Editing an antibody Fv against a Brassica TF-B3 domain-containing protein

The target was a TF-B3 domain-containing protein from Brassica, possibly a single domain of it.

Target sequence: MANSPLHSPINPHFFQPLLPGFTNHLDIPVAFFLKHLERNNKRKTAKLRSDASETTWRVEIDGQRLSDGWEDFAVGHDLRLGDIVIFRHEGELVFHVTALGPSCSEIQYGGYSDEEEDKKGKS

Starting Fv, numbered sequentially along each chain: VH: EVQLVESGGGLVQPGGSLRLSCAASGYDLNYNPIHWVRQAPGKGLEWVGMINMYDRSTRFNPNFKDRFTISADTSKNTAYLQMNSLRAEDTAVYYCATDISGKGAFDYWGQGTLVTVSS VL: DIQMTQSPSSLSASVGDRVTITCKSSQSLFHSRNKLNYLAWYQQKPGKAPKLLIYWASRLLSGVPSRFSGSGSGTDFTLTISSLQPEDFATYYCQQSRRYPWTFGQGTKVEIK

Backbone model:
């Protein structure tokens, strides 16, 4: 394929369907781990961010899986059996995470029954 | 291993200005918001505001938004609180703090820096 | 803004006592999607920064002694110290993060006799 114009992505992605037991840990696909994450480094800490949260979530990587801290991310984002999570690696173990529900659309977090106006600045 | 260190506190006259620094080490705060929280002597805790280090957006307690600004220098892993038009009631220990794991709670705090506004 | 009211303002207790501190919010801290309450508890000793004990109303931060527990939902929350120790002499604060601006309770000073 020497004459192909195709290039590897700068920020590679993986996804995982959430299967029974997903709250305890999340497996990183082996091909993704070997290609992008298998390095001799002293720290095995990932930072997860999402468009739903204004902060990053510290999650430990143990072998090929997200471990300590993953449950808090999953619970905080109300991830459920059958959701799909898409990870974009932004370098240095930082991931942007997009969660899609069974409707095949991104999960929406407008979660209380009455709308609050202070976020929009209305009086 | 994560450390936050405030600096820049001191004595200032009413109407004066002061810039506080919050230097982080042991963790890259490019992606974690930095919050400022203050405590007047013998009083409780008051949230001042925050900067999202990723996009530099800020949020303020309405009591401060016209007098205080928050900024950051990612090359120094440092956030700043610029305080203008200082008043005696702004006398407090100023902390920086962060929520590393999205809990909505501050799991790391600096030791604080004292600002004294004497009339 | 969500006002946070703690009671009592102070208390005196002996080592070994069960201590209960309450925190009330002017609005619900409950998020209907994830079923979490955005309420945290801090311990602060004189001259020191606050130390996080509990987040999401009832989750104990790793490394915090198991004698600390949190409970409650909606607008009413409780911090309990099951058997007070000499090192628990401090001021305790609740804090909400359900809505900006984030706000703290006025504090409860626990004194050991």
């Amino acid at each position: 394929m020497a004459n192909s114009p195709l290039h590897s992505p700068i920020n590679p992605h993986f996804f995982q369907p959430l299967l029974p037991g997903f709250t305890n840990h999340l497996d990183i696909p082996v091909a993704f781990f070997l290609k992008h994450l298998e390095r001799n480094n002293k720290r095995k800490t990932a930072k997860l961010r999402s468009d739903a949260s204004e902060t990053t979530w510290r999650v430990e990587i143990d072998g090929q899986r997200l471990s300590d801290g993953w449950e808090d991310f999953a619970v905080g984002h109300d991830l459920r059996l059958g959701d799909i999570v898409i990870f974009r690696h932004e370098g240095e173990l930082v991931f942007h995470v997009t969660a899609l529900g069974p409707s095949c659309s991104e999960i929406q977090y407008g979660g209380y029954s009455d709308e609050e106006e202070d976020k929009k600045g209305k009086s | 291993e994560v450390q936050l260190v405030e600096s820049g506190g001191g004595l200032v006259q009413p109407g004066g200005s002061l810039r506080l620094s919050c230097a982080a080490s042991g963790y890259d705060l490019n992606y974690n918001p930095i919050h400022w929280v203050r405590q007047a002597p013998g009083k409780g805790l008051e949230w001042v505001g925050m900067i999202n280090m990723y996009d530099r957006s800020t949020r303020f307690n309405p009591n401060f938004k016209d007098r205080f600004t928050i900024s950051a220098d990612t090359s120094k892993n440092t956030a700043y609180l610029q305080m203008n038009s200082l008043r005696a009631e702004d006398t407090a220990v100023y902390y920086c703090a962060t929520d590393i794991s999205g809990k909505g709670a501050f799991d790391y705090w600096g030791q604080g820096t004292l600002v004294t506004v004497s009339s | 803004d969500i006002q946070m009211t703690q009671s009592p303002s102070s208390l005196s207790a002996s080592v070994g006592d069960r201590v209960t501190i309450t925190c009330k919010s002017s609005q619900s801290l409950f998020h209907s999607r994830n079923k979490l309450n955005y309420l945290a508890w801090y311990q602060q000793k004189p001259g020191k920064a606050p130390k996080l004990l509990i987040y999401w109303a009832s989750r104990l931060l790793s490394g915090v002694p198991s004698r600390f527990s949190g409970s409650g939902s909606g607008t009413d929350f409780t911090l309990t110290i099951s058997s007070l120790q000499p090192e628990d002499f401090a001021t305790y604060y609740c804090q909400q993060s359900r809505r900006y601006p984030w706000t703290f309770g006025q504090g409860t000073k626990v004194e050991i006799k």

All structures and binding effects described here were computed, not measured.

The first design combined heavy-chain Asn32→His + light-chain Arg33→Ser. Per the computation, the pair appeared to boost binding. In CDR-H1, Asn32 had hydrogen-bonded to target Thr56; the histidine bonded to that residue's backbone and also lay against target Thr56 and Arg58. In CDR-L1, Arg33 had touched target Tyr109 and formed a salt bridge with target Asp78, but sat near the like charge of target Arg80. Serine instead hydrogen-bonded to the backbone of target Gly110. Added packing, reduced repulsion or both may have outweighed the loss of that salt bridge and of others to target Glu54 and Asp72. This design became the parent.

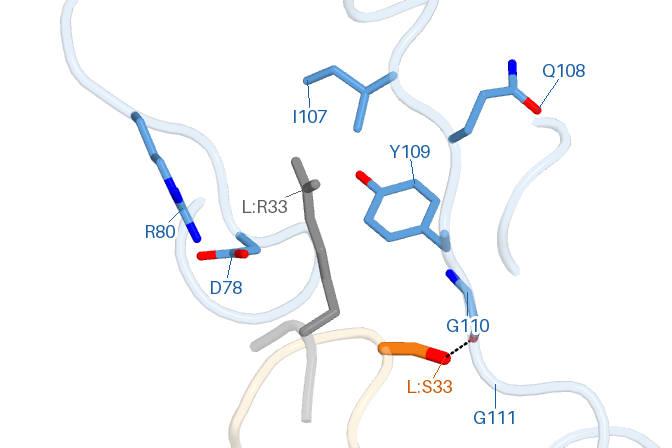
Light-chain Arg33→Ser near target Asp78, Arg80, Tyr109 and Gly110, with the old side chain gray, the new one orange and target residues blue. In every panel, a dashed line is a polar contact in that particular model; some don't hold up in repeat predictions, and the text doesn't count them.

The next edit was heavy-chain Lys103→Pro, which, from what the model said, likely diminished binding severely. This CDR-H3 lysine had formed a salt bridge with target Asp72. Proline removes the charge and restricts the backbone, which the loop in this parent may not have tolerated. The variant could not be placed reliably on the target, so the cause remained uncertain. The parent was kept.

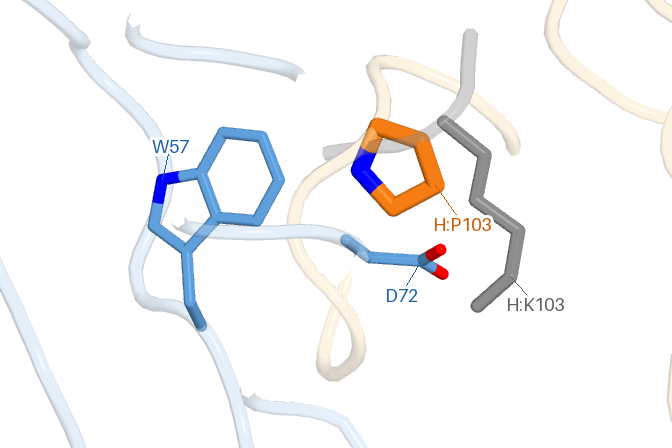
Heavy-chain Lys103→Pro beside target Trp57 and Asp72.

Heavy-chain Gly102→Arg changed the adjacent position, and here predicted binding fell sharply. The glycine had only grazed target Thr55 and Trp57, and the arginine variant yielded no trustworthy complex. There may have been no room for a long side chain, or CDR-H3 may have needed a backbone shape that glycine adopts easily. The edit was dropped.

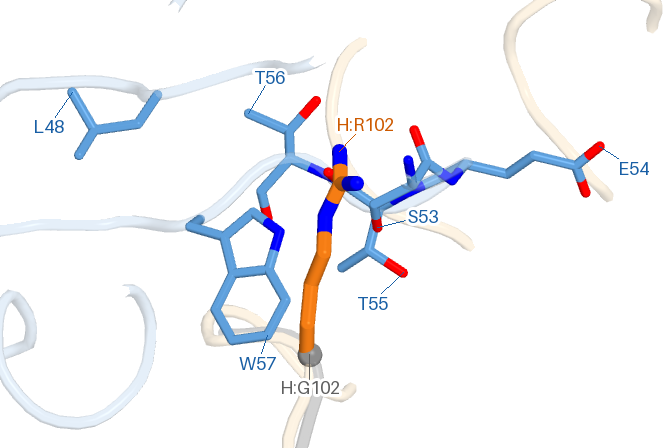
Heavy-chain Gly102→Arg, laid onto the parent's pose, among target Glu54, Thr55, Thr56 and Trp57.

Binding was then evaluated for heavy-chain Gly104→Glu + light-chain His31→Asn, which helped in the prediction. Gly104 in CDR-H3 had made no consistent contact, whereas the glutamate brushed target Thr55. His31 in CDR-L1 had lightly touched target Asp114 and Asp118, and the asparagine had no regular partner. Elsewhere, heavy-chain Asp55 no longer sat close to the like charge of target Glu54, although heavy-chain Ser101 lost a hydrogen bond to the backbone of target Arg58. Relief of repulsion may have contributed, but the contacts did not clearly explain the gain. Both edits entered the parent.

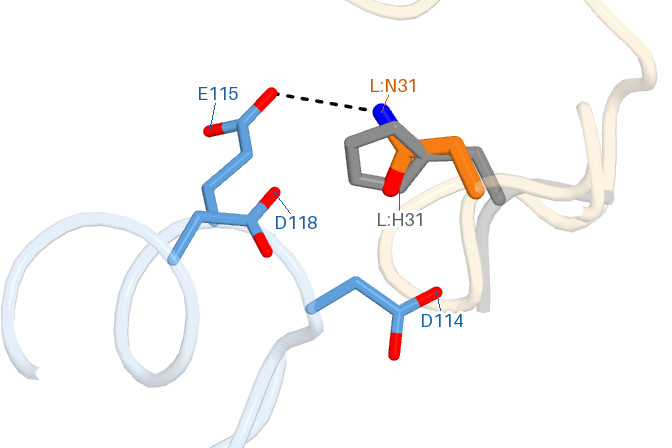
Light-chain His31→Asn with target Asp114, Glu115 and Asp118.

Heavy-chain Tyr31→Arg + heavy-chain Asn52→Ile appeared, per the calculation, to compromise binding badly. Tyr31 in CDR-H1 had nestled against target Lys47, Arg49, Thr56 and Val94, with a hydrogen bond from its backbone to that threonine. Asn52 in CDR-H2 had scarcely reached target Glu54. No dependable pose emerged for the variant. Replacing a well-packed ring with a positive charge beside basic target residues was a plausible cause, but the isoleucine's share could not be separated. Neither edit was kept.

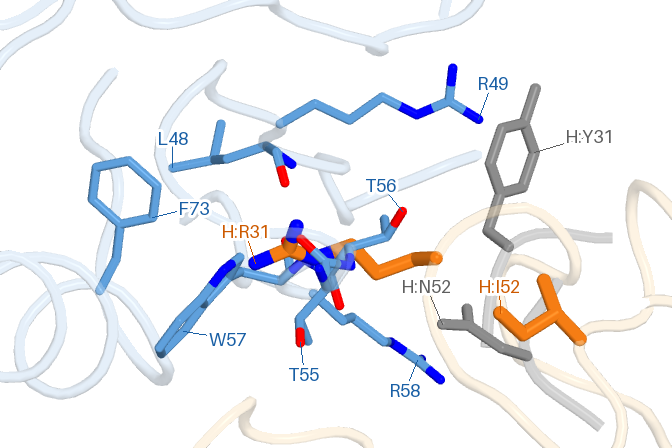
Heavy-chain Tyr31→Arg + Asn52→Ile, laid onto the parent's pose, near target Arg49, Thr55, Thr56 and Arg58.

According to the model, light-chain Ser32→Thr likely had no appreciable effect on binding. The CDR-L1 serine had made glancing contact with target Asp114, and threonine formed a hydrogen bond to it. Such a bond can be worth little when it merely replaces bonds to water, which may have been the case here. The parent stayed as it was.

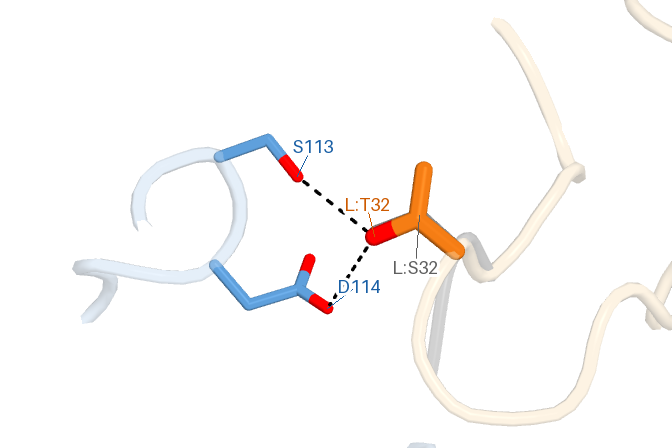
Light-chain Ser32→Thr next to target Ser113 and Asp114.

Heavy-chain Lys103→Pro was tried again on the current parent, and here it raised predicted binding. The salt bridge to target Asp72 disappeared, but the proline ring rested against both that aspartate and target Trp57. The backbone of heavy-chain Gly102 gained a hydrogen bond to target Thr55, and heavy-chain Glu104 settled against the same threonine. At target Arg58, a hydrogen bond from heavy-chain Tyr108 replaced one from the backbone of heavy-chain Gly26.

This design differed from the earlier proline variant only by heavy-chain Gly104→Glu + light-chain His31→Asn, so the reversal depended on one or both. The neighboring glutamate was the likelier influence, since replacing a glycine can change the shapes a loop prefers. The proline was carried forward.

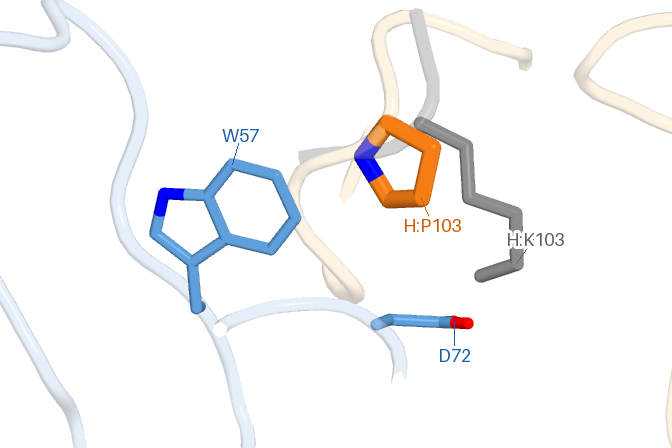
Heavy-chain Lys103→Pro with target Trp57 and Asp72.

Binding was computed for heavy-chain Arg59→Asn, which neither helped nor hurt. This CDR-H2 arginine had lost its salt bridge to target Glu54 in the first design and now only skimmed target Lys120. Asparagine made no lasting contact, so there was apparently little to lose or gain. The parent retained arginine.

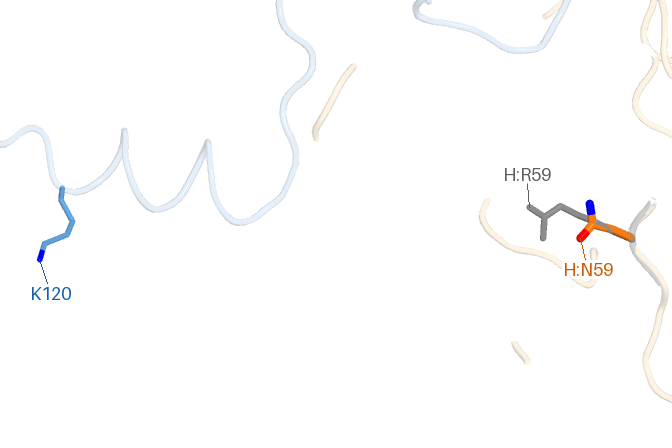
Heavy-chain Arg59→Asn near target Lys120.

Per the prediction, heavy-chain Pro33→Lys + heavy-chain Arg56→Gly appeared to boost binding. Pro33 in CDR-H1 had no persistent contact in the parent, and lysine only just reached target Glu54 and Thr55. Position 56 in CDR-H2 had no stable partner before or after. The pose shifted, however: heavy-chain Tyr27 came to lie against target Lys47 and Arg58, and the backbone of heavy-chain Asp28 hydrogen-bonded to target Lys47. The benefit therefore seemed indirect, perhaps a better seating of CDR-H1, and could not be assigned to either edit. Both passed into the parent.

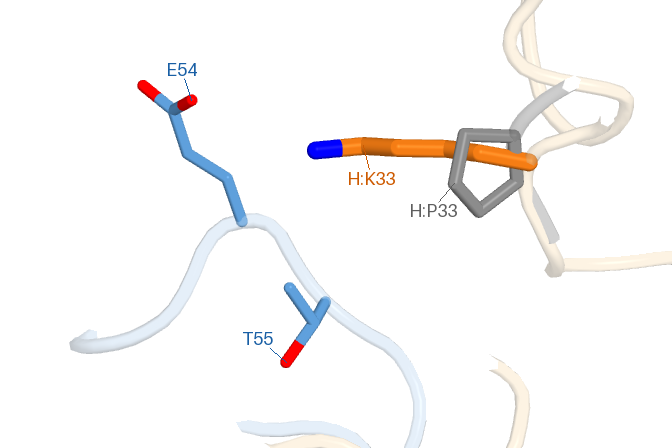
Heavy-chain Pro33→Lys beside target Glu54 and Thr55.

From what the model said, heavy-chain Tyr54→Phe likely left binding unchanged. Either ring at this CDR-H2 position leaned on target Arg49, as aromatic rings often do with arginine. The tyrosine hydroxyl thus seemed dispensable, but the edit was not adopted.

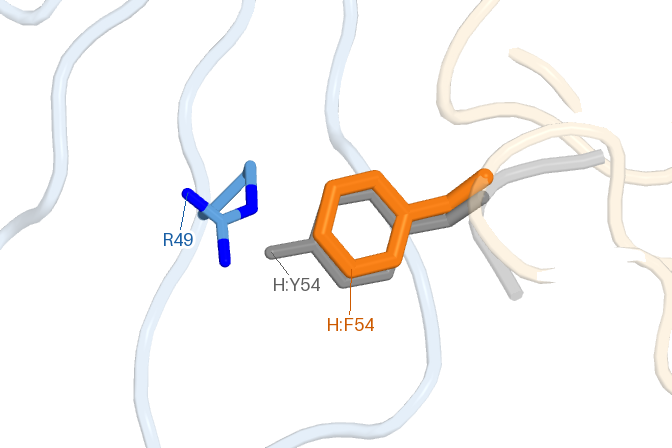
Heavy-chain Tyr54→Phe with target Arg49.

Another design paired heavy-chain Asp28→Thr + light-chain Ser32→Pro, and here modelled binding held steady. Heavy-chain residue 28 bonded to target Lys47 through its backbone, which threonine could also supply. Light-chain Ser32 had faintly touched target Tyr112, while proline had no consistent contact. Heavy-chain Lys33 gained a hydrogen bond to the backbone of target Glu54, and the backbone of heavy-chain Asn30 lost one to target Lys47. These changes may have cancelled, and the parent stood.

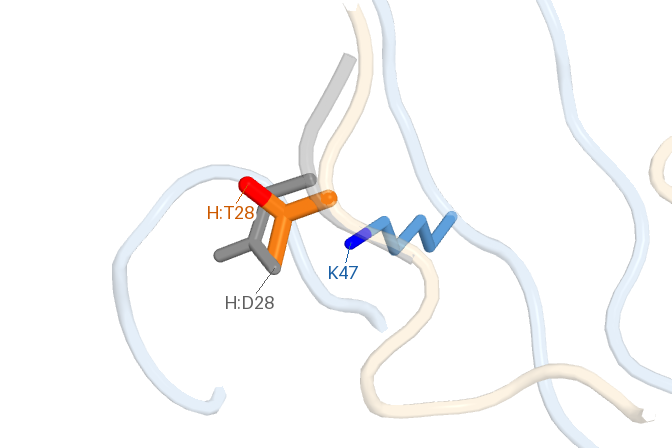
Heavy-chain Asp28→Thr next to target Lys47.

Binding was evaluated for heavy-chain Ser101→Tyr + light-chain Arg98→Gln, which made no clear difference to the prediction. Ser101 in CDR-H3 had brushed target Thr56, Trp57 and Arg58, and tyrosine packed against the arginine. Neither residue at light-chain position 98, in CDR-L3, engaged the target consistently. Heavy-chain Asn52 also gained a hydrogen bond to the backbone of target Glu54. Why these additions brought no benefit was unclear, and both edits were set aside.

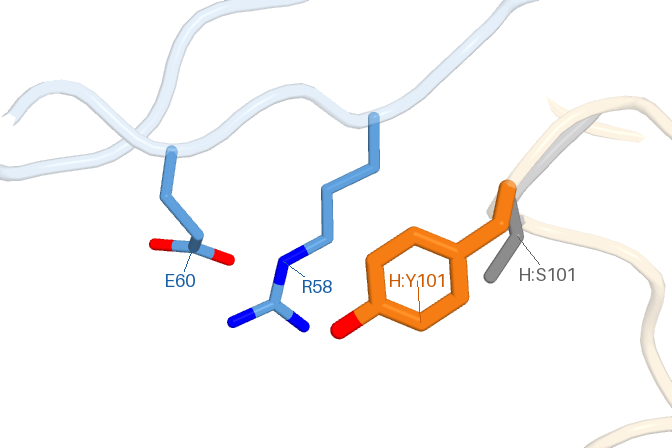
Heavy-chain Ser101→Tyr near target Arg58 and Glu60.

Per the computation, light-chain Arg99→Gln appeared to be neutral. The CDR-L3 arginine had formed a salt bridge with target Asp118, whereas glutamine lay against target Lys119. Either the bridge contributed little or the new packing made up for it. Arginine remained in the parent.

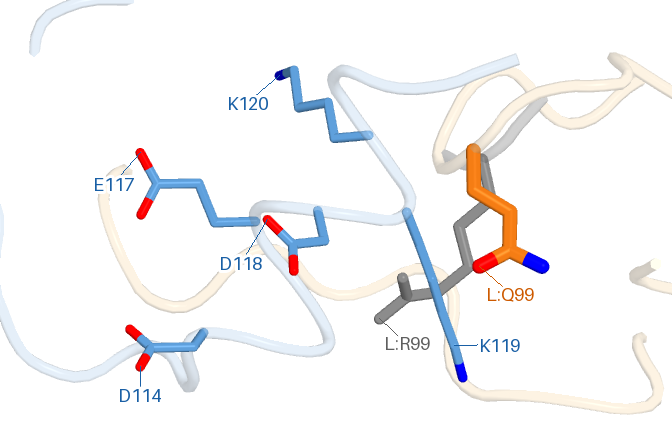
Light-chain Arg99→Gln among target Asp114, Glu117, Asp118, Lys119 and Lys120.

By the model's account, heavy-chain Tyr54→Trp likely had no real effect on binding. Where tyrosine had packed against target Arg49, the larger ring only grazed it and target Glu54, and heavy-chain Asn30 lost its backbone hydrogen bond to target Lys47. Together with the phenylalanine result, this suggested a position with no need for an exact fit. Tyrosine was kept.

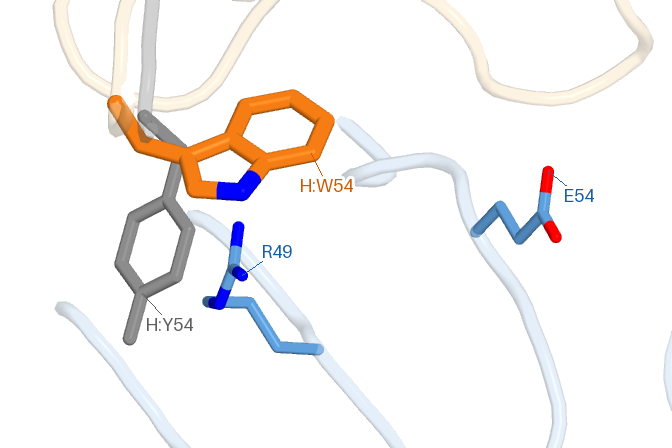
Heavy-chain Tyr54→Trp with target Arg49 and Glu54.

The best design overall was the parent established by heavy-chain Pro33→Lys + Arg56→Gly, and its predicted binding was far better than that of the starting Fv. It carried heavy-chain Asn32→His + Pro33→Lys + Arg56→Gly + Lys103→Pro + Gly104→Glu and light-chain His31→Asn + Arg33→Ser, and its interface was modelled with confidence.

Final Fv: VH: EVQLVESGGGLVQPGGSLRLSCAASGYDLNYHKIHWVRQAPGKGLEWVGMINMYDGSTRFNPNFKDRFTISADTSKNTAYLQMNSLRAEDTAVYYCATDISGPEAFDYWGQGTLVTVSS VL: DIQMTQSPSSLSASVGDRVTITCKSSQSLFNSSNKLNYLAWYQQKPGKAPKLLIYWASRLLSGVPSRFSGSGSGTDFTLTISSLQPEDFATYYCQQSRRYPWTFGQGTKVEIK

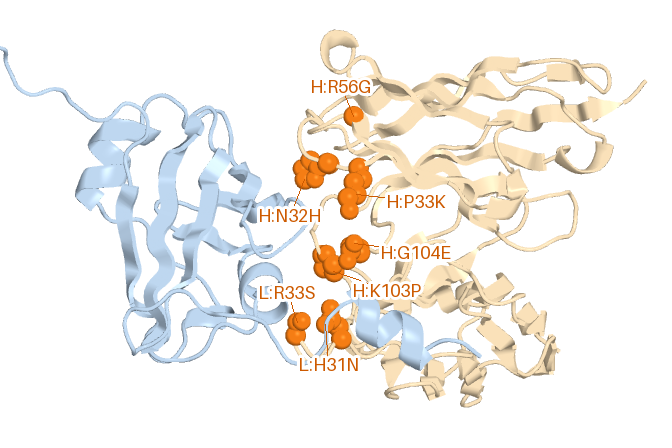
The whole final complex, with the target pale blue, the binder pale orange and side chains that differ from the start as orange spheres.

The predictions favored a heavy chain that fitted closely along target Thr55 to Arg58. Heavy-chain Tyr31, His32, Ile100 and Gly102 all made hydrogen bonds there involving backbone atoms, so loop shape probably mattered alongside side-chain chemistry. Rings supplied much of the packing: heavy-chain Tyr27 against target Lys47 and Arg58, heavy-chain Tyr31 against target Arg49, Thr56 and Val94, and heavy-chain Pro103 against target Trp57 and Asp72. Heavy-chain position 54 accepted tyrosine, phenylalanine or tryptophan.

Light-chain Leu36, Tyr55 and Trp56 covered the target helix around Asp72 and Val75 with hydrophobic and aromatic side chains, while light-chain Lys35 and Arg59 paired with target Asp78 and Glu71, respectively. None of these positions was varied. Contacts with the target's acidic stretch from Asp114 to Asp118 seemed to matter little.

The predictions disfavored arginine in place of heavy-chain Gly102, and arginine at heavy-chain position 31 together with isoleucine at 52. They favored proline at heavy-chain position 103 only once heavy-chain Glu104 and light-chain Asn31 were present, so those residues were best kept as a set.